# Substitutions in a nanobody against an Imm-5-like protein

The target is an Imm-5-like domain-containing protein from Mycoplasmatota, possibly a single domain of it. Its site is mostly helical, mixing hydrophobic side chains with charged ones.

Target sequence: MDKLTFLLPEEISLLTKDEVIHRLIRFLSMSPCCLDEGIKDALKILVNYLEENITVFHARKRAFQIHQEAREETDPYKKMIKRACGHIVSTIHVKTHALRAIDYLNKALRLKEGNLHD

Starting nanobody (VHH): EVQLVESGGGLVQPGGSLRLSCAASGSISGLLYMAWYRQAPGKGRELVAGIVDDSYTDYADSVKGRFTISRDNAKNTLYLQMNSLRPEDTAVYYCAFIWTRPGTNTKKRYWGQGTLVTVSS

The target's site includes hydrophobic Ile25, Val47 and Leu50, acidic Asp18, Glu19, Glu51 and Glu52, and His22, Arg26 and Lys44. Numbering is sequential along each chain, with no antibody scheme. All substitutions are in the binder, and the starting nanobody is the first working design. Every structure and binding outcome here is computed, not measured.

## 1. Thr104Asn + Arg109Lys

This CDR3 variant is expected to be a weaker binder than the start. Binder Arg109 forms a salt bridge with target Glu52 and hydrogen-bonds to the Glu51 backbone, whereas lysine only grazes Glu51. Binder position 104 also loses its faint contact with target Thr16. Lysine may lack the reach and multiple donors of arginine, though neither substitution is tested alone. Both are dropped.

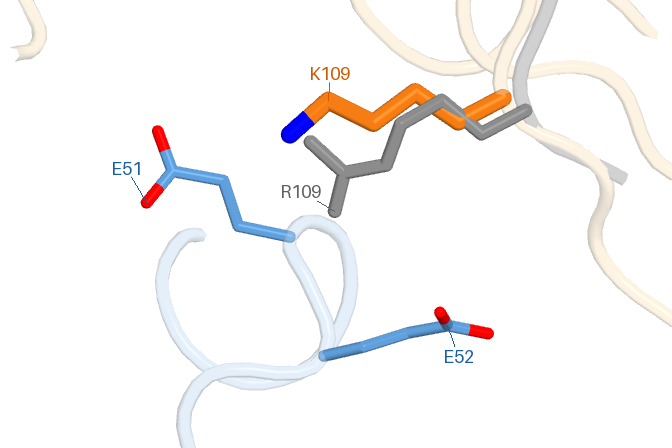
Arg109Lys beside target Glu51 and Glu52, with the old side chain gray, the new one orange and target residues blue. Each close-up shows one of several predicted models, with close polar atoms joined by dashes; the description keeps to bonds found in a majority of the models.

## 2. Ser55Gly + Tyr56Asn

These CDR2 substitutions are expected to give a much weaker binder and are discarded. Binder Tyr56 rests against target Ile25 and Val47, while binder Ser55 skims the helix from Ile25 to Met30. The variant has no reliable modelled placement. Asparagine probably covers the hydrophobic patch poorly, and glycine may loosen the loop.

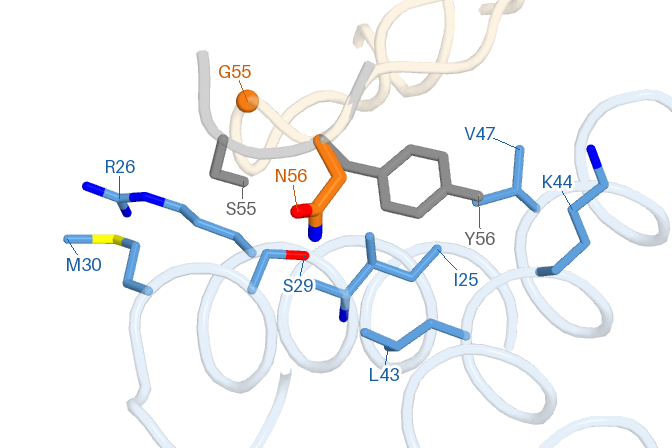
Ser55Gly + Tyr56Asn overlaid on the earlier design's pose, near target Ile25, Ser29, Met30 and Val47.

## 3. Tyr33Trp + Asp53Ser

A much weaker binder is expected from this pair, so the starting design stays. In the binder, CDR1 Tyr33 lies against target Val47 and Glu51, and CDR2 Asp53 forms a salt bridge with target Arg26. Serine cannot supply that charge, and tryptophan may be too bulky, but the variant's pose is too uncertain to show new contacts.

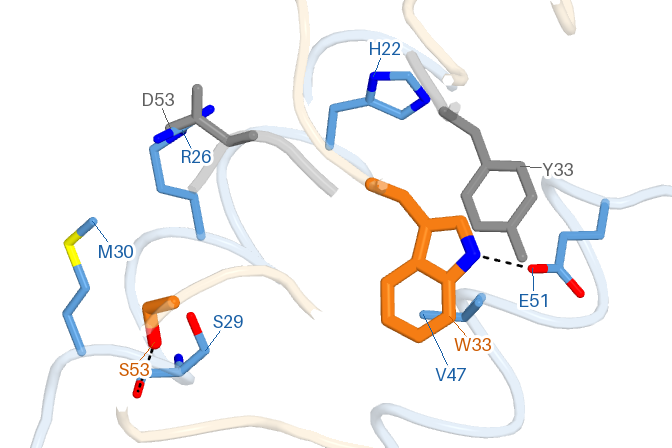
Tyr33Trp + Asp53Ser with target His22, Arg26, Val47 and Glu51.

## 4. Asp58Gln + Thr106Ile

The variant is expected to be a stronger binder and becomes the working design. CDR2 position 58 trades a salt bridge with target Lys44 for light contact with Val47, Asn48 and Glu51. CDR3 position 106 has no lasting target contact either way. Elsewhere, binder Val52 gains packing against target Val47, and binder Leu32 loses a backbone hydrogen bond to target His22. These contacts do not clearly explain the gain.

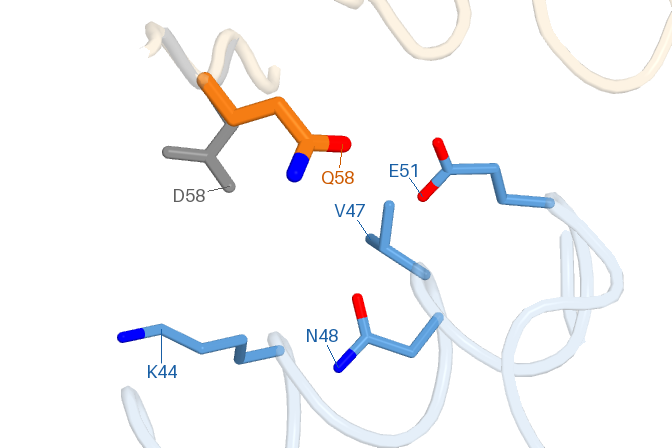
Asp58Gln with target Lys44, Val47, Asn48 and Glu51.

## 5. Leu32Ile + Tyr33Arg

Changing these CDR1 neighbours yields what is expected to be a much weaker binder, and the working design stands. Binder Leu32 sits against target Asp18 and His22, and binder Tyr33 against target Val47 and Glu51. The variant moves a side-chain branch and replaces a ring with a flexible cation. Either could disturb packing, but no dependable pose is available to tell.

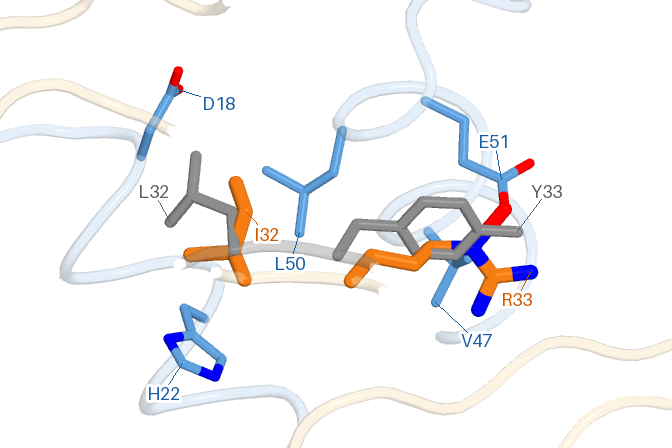
Leu32Ile + Tyr33Arg among target Asp18, His22, Val47, Leu50 and Glu51.

## 6. Tyr33Phe + Tyr56Ala

This variant is expected to be a far weaker binder and is set aside. Both binder tyrosines contact target Val47, with Tyr33 also reaching Glu51 and Tyr56 reaching Ile25. Phenylalanine removes only a hydroxyl, while alanine removes a whole ring, and the modelled complex becomes uncertain. Together with variant 2, this suggests that Tyr56 matters, without isolating it.

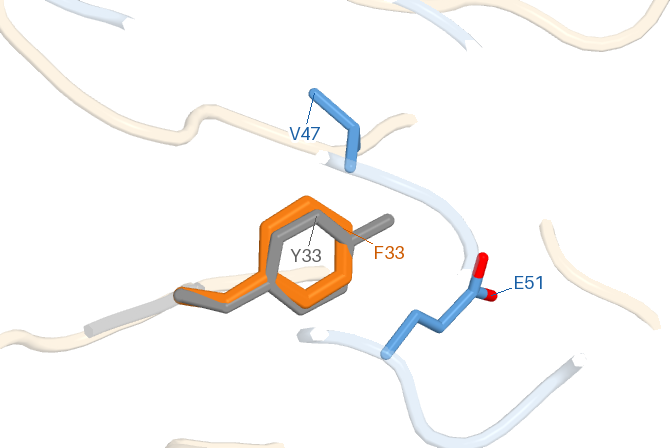
Tyr33Phe overlaid on the earlier design's pose, beside target Val47 and Glu51.

## 7. Leu32Phe + Ile98Phe

With two new phenylalanines, the nanobody is expected to be a much weaker binder. In the working design, CDR1 Leu32 meets target Asp18 and His22, and CDR3 Ile98 meets target Glu51. Rigid rings may crowd places that accommodate smaller aliphatic groups, although the variant cannot be placed reliably. Neither substitution is kept.

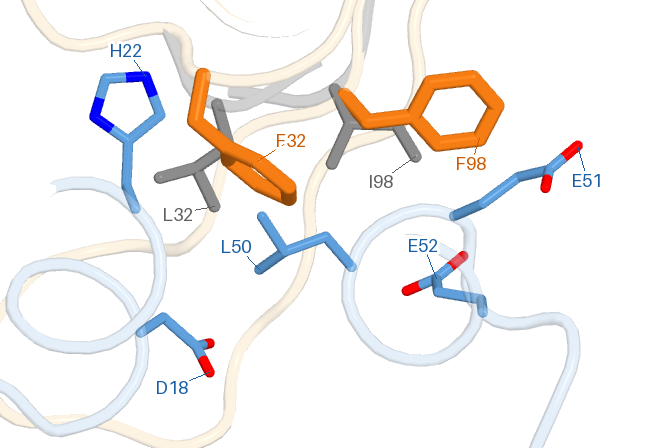
Leu32Phe + Ile98Phe overlaid on the earlier design's pose, near target Asp18, His22, Leu50 and Glu51.

## 8. Leu32Ile + Ser55Pro

The pair is expected to make a much weaker binder and is not carried forward. Binder Leu32 contacts target Asp18 and His22, while binder Ser55 brushes target Arg26, Ser29 and Met30. No convincing pose emerges after the change. Proline removes a hydroxyl and a backbone donor and may distort CDR2, but isoleucine could also contribute.

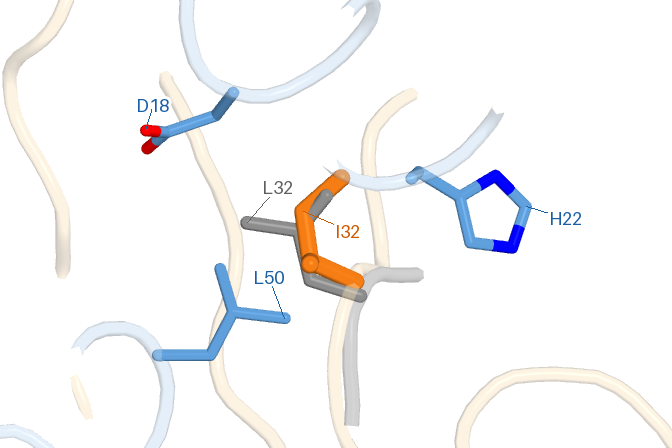
Leu32Ile with target Asp18, His22 and Leu50.

## 9. Leu32Phe + Arg109Lys

Here a much weaker binder is expected, leaving the working design unchanged. The substitutions alter binder Leu32, which lies against target Asp18 and His22, and binder Arg109, which engages target Glu52 and the Glu51 backbone. The new contacts are uncertain. Each substitution has already appeared in an unfavorable pair, so both extra bulk and loss of the guanidinium are plausible causes.

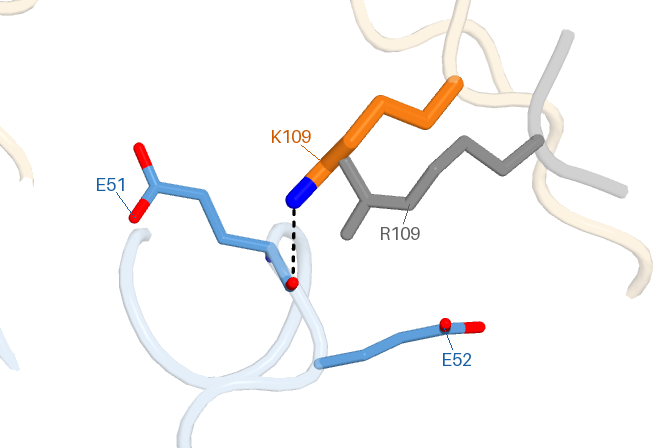
Arg109Lys next to target Glu51 and Glu52.

## 10. Tyr33Asn + Gly103Gln

This variant is expected to be a far weaker binder and is dropped. Binder Tyr33 covers target Val47 and Glu51, and CDR3 Gly103 makes a backbone hydrogen bond to target Glu19. Asparagine may be too short to replace the ring, and glutamine may resist a turn that glycine allows. Without a trustworthy pose, both remain inferences.

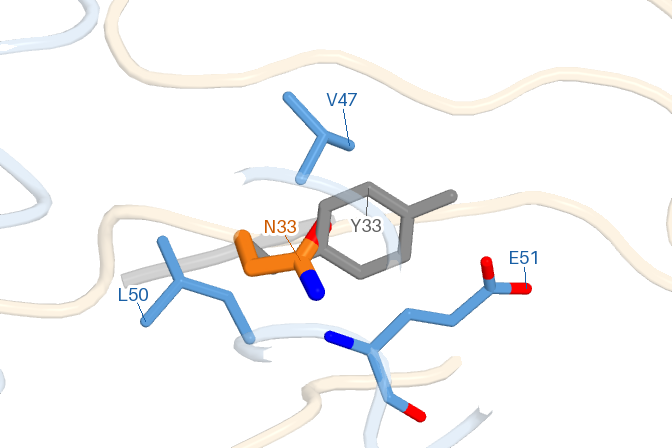
Tyr33Asn overlaid on the earlier design's pose, near target Val47, Leu50 and Glu51.

## 11. Leu32Ile + Thr100Leu

A stronger binder is expected, and both substitutions enter the working design. Binder Ile32 keeps the contact with target His22 and exchanges Asp18 for hydrophobic Leu50. In CDR3, where Thr100 only grazes target Glu19, leucine lies against both Asp18 and Glu19, presumably along their nonpolar carbons.

Binder Tyr33 gains a hydrogen bond to target Glu51, and binder Asp53 gains one to target His22, along with packing. Binder Val52 loses target Val47, while binder Lys107 loses packing against target Asp18 and a hydrogen bond to the Tyr49 backbone. Since Leu32Ile also occurs in variants 5 and 8, its partner appears to matter: Leu100 may cover the surface that position 32 vacates.

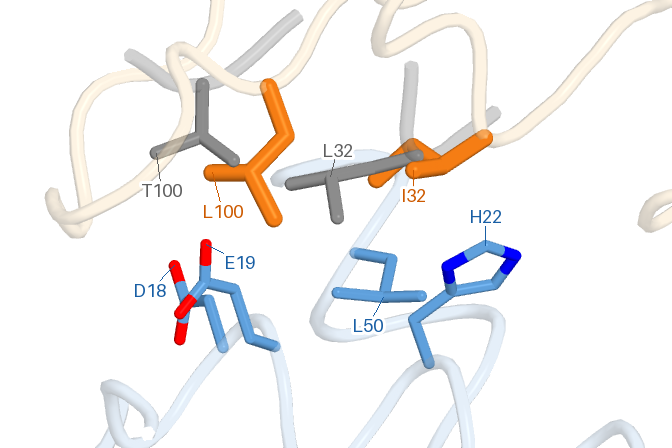
Leu32Ile + Thr100Leu with target Asp18, Glu19, His22 and Leu50.

## 12. Leu31Phe + Tyr33Arg

This CDR1 variant is expected to be a stronger binder and becomes the working design. Binder Arg33 preserves packing against target Val47 and Glu51 and replaces the hydrogen bond to Glu51 with a salt bridge. Binder Gln58 loses its own hydrogen bond to that glutamate, and binder position 31 has no persistent target contact before or after.

Arginine's long stem and charged tip plausibly suit a hydrophobic residue beside an acid. Yet variant 5 also carries Ile32 and Arg33, so the different outcome seems to depend on Leu100, Phe31 or both.

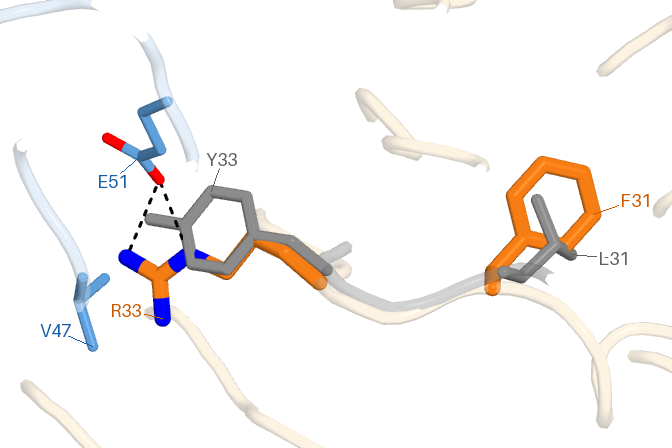
Leu31Phe + Tyr33Arg with target Val47 and Glu51.

## 13. Thr104Ile + Asn105Tyr

These CDR3 substitutions are expected to produce a much weaker binder and are discarded. Binder Thr104 makes a backbone hydrogen bond to target Thr16. Binder Asn105 hydrogen-bonds to Thr16 and to the backbone of target Lys17 and Asp18, and nestles against Asp18. A small amide suits this start of a helix, and tyrosine probably cannot reproduce the network. The variant has no reliable pose, and isoleucine's share is unknown.

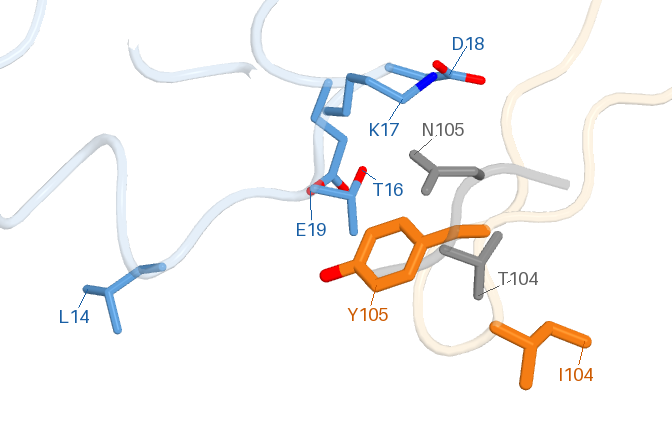
Thr104Ile + Asn105Tyr overlaid on the earlier design's pose, near target Thr16, Lys17, Asp18 and Glu19.

## 14. Val52Leu + Asp53Gly

The result is expected to be a weaker binder, so the working design stays. Binder Leu52 reaches target His22 and Arg26 as well as Ile25, valine's partner. Binder Gly53, however, only brushes Arg26, giving up aspartate's salt bridge there and its hydrogen bond to His22. Binder Ser55 loses its hydrogen bond to target Ser29 and its packing against Met30, while binder Gln58 gains target Val47. The added packing apparently fails to repay the lost polar contacts.

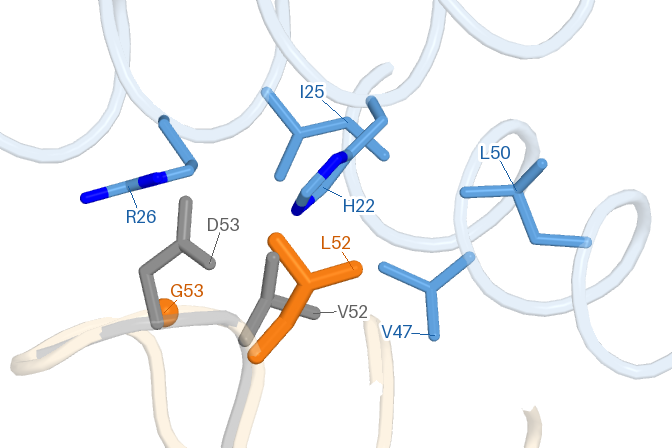
Val52Leu + Asp53Gly among target His22, Ile25, Arg26, Val47 and Leu50.

## 15. Val52Met + Thr104Ser

A weaker binder is expected from this pair, which is not kept. Binder Met52 touches target His22 in addition to Ile25, and binder Ser104 retains the backbone hydrogen bond to target Thr16. Framework Tyr37 gains a hydrogen bond to target Glu51. In CDR2, however, Ser55 loses target Ser29 and Met30, and Tyr56 loses target Val47. As in variant 14, a larger residue at position 52 may displace the rest of the loop.

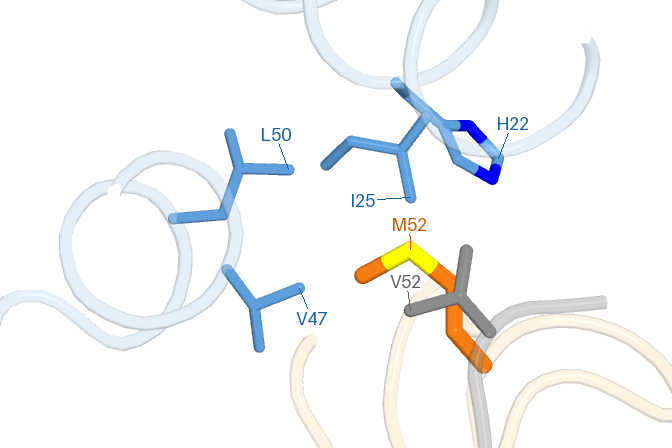
Val52Met with target His22, Ile25, Val47 and Leu50.

## 16. Ile32Leu + Asn105Asp

This variant is expected to be a much weaker binder and is set aside. Binder Leu32 contacts target His22 and Leu50 just as isoleucine does, and framework Tyr37 gains a hydrogen bond to target Glu51. Binder Asp105 keeps asparagine's hydrogen bonds and packing but puts a negative charge close to target Asp18. Repulsion is the likeliest explanation, although an effect at position 32 cannot be excluded.

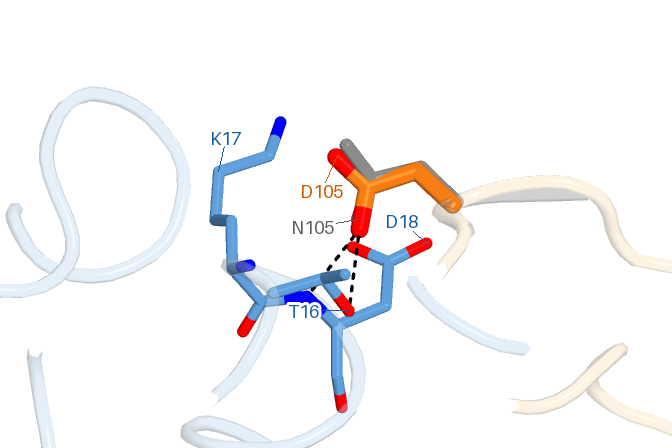
Asn105Asp beside target Thr16, Lys17 and Asp18.

## The best design

Variant 12 is the best overall and is expected to be a much stronger binder than the start, with a confidently predicted interface. It carries Leu31Phe + Leu32Ile + Tyr33Arg + Asp58Gln + Thr100Leu + Thr106Ile.

Final sequence: EVQLVESGGGLVQPGGSLRLSCAASGSISGFIRMAWYRQAPGKGRELVAGIVDDSYTQYADSVKGRFTISRDNAKNTLYLQMNSLRPEDTAVYYCAFIWLRPGTNIKKRYWGQGTLVTVSS

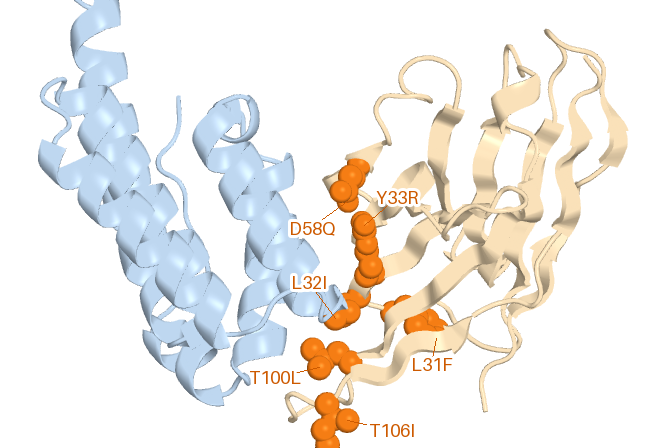
The whole final complex, with the target pale blue, the binder pale orange and side chains that differ from the start as orange spheres.

## What this target wants from a binder

Because the substitutions come in pairs, preferences at single positions are inferred. In CDR1, the predictions favor aliphatic Ile32 against target His22 and Leu50, and long, cationic Arg33 across target Val47 and Glu51, in a binder that also carries Phe31 and Leu100.

In CDR2, they favor compact Val52 on target Ile25, acidic Asp53 at target His22 and Arg26, small polar Ser55 at target Ser29 and Met30, and aromatic Tyr56 over target Ile25, Leu43 and Val47.

In CDR3, they favor aliphatic Ile98 on target Glu51 and Leu100 on target Asp18 and Glu19. Binder Gly103, Thr104 and neutral Asn105 supply hydrogen bonds along target Thr16 to Glu19. Cationic binder Lys107 pairs with target Asp18, and binder Arg109 reaches the target's Glu51 backbone.

The predictions disfavor variants that place rings at binder positions 32, 98 or 105, enlarge Val52, remove the Asp53 charge or Tyr56 ring, shorten Arg109 to lysine, or bring an acid next to target Asp18.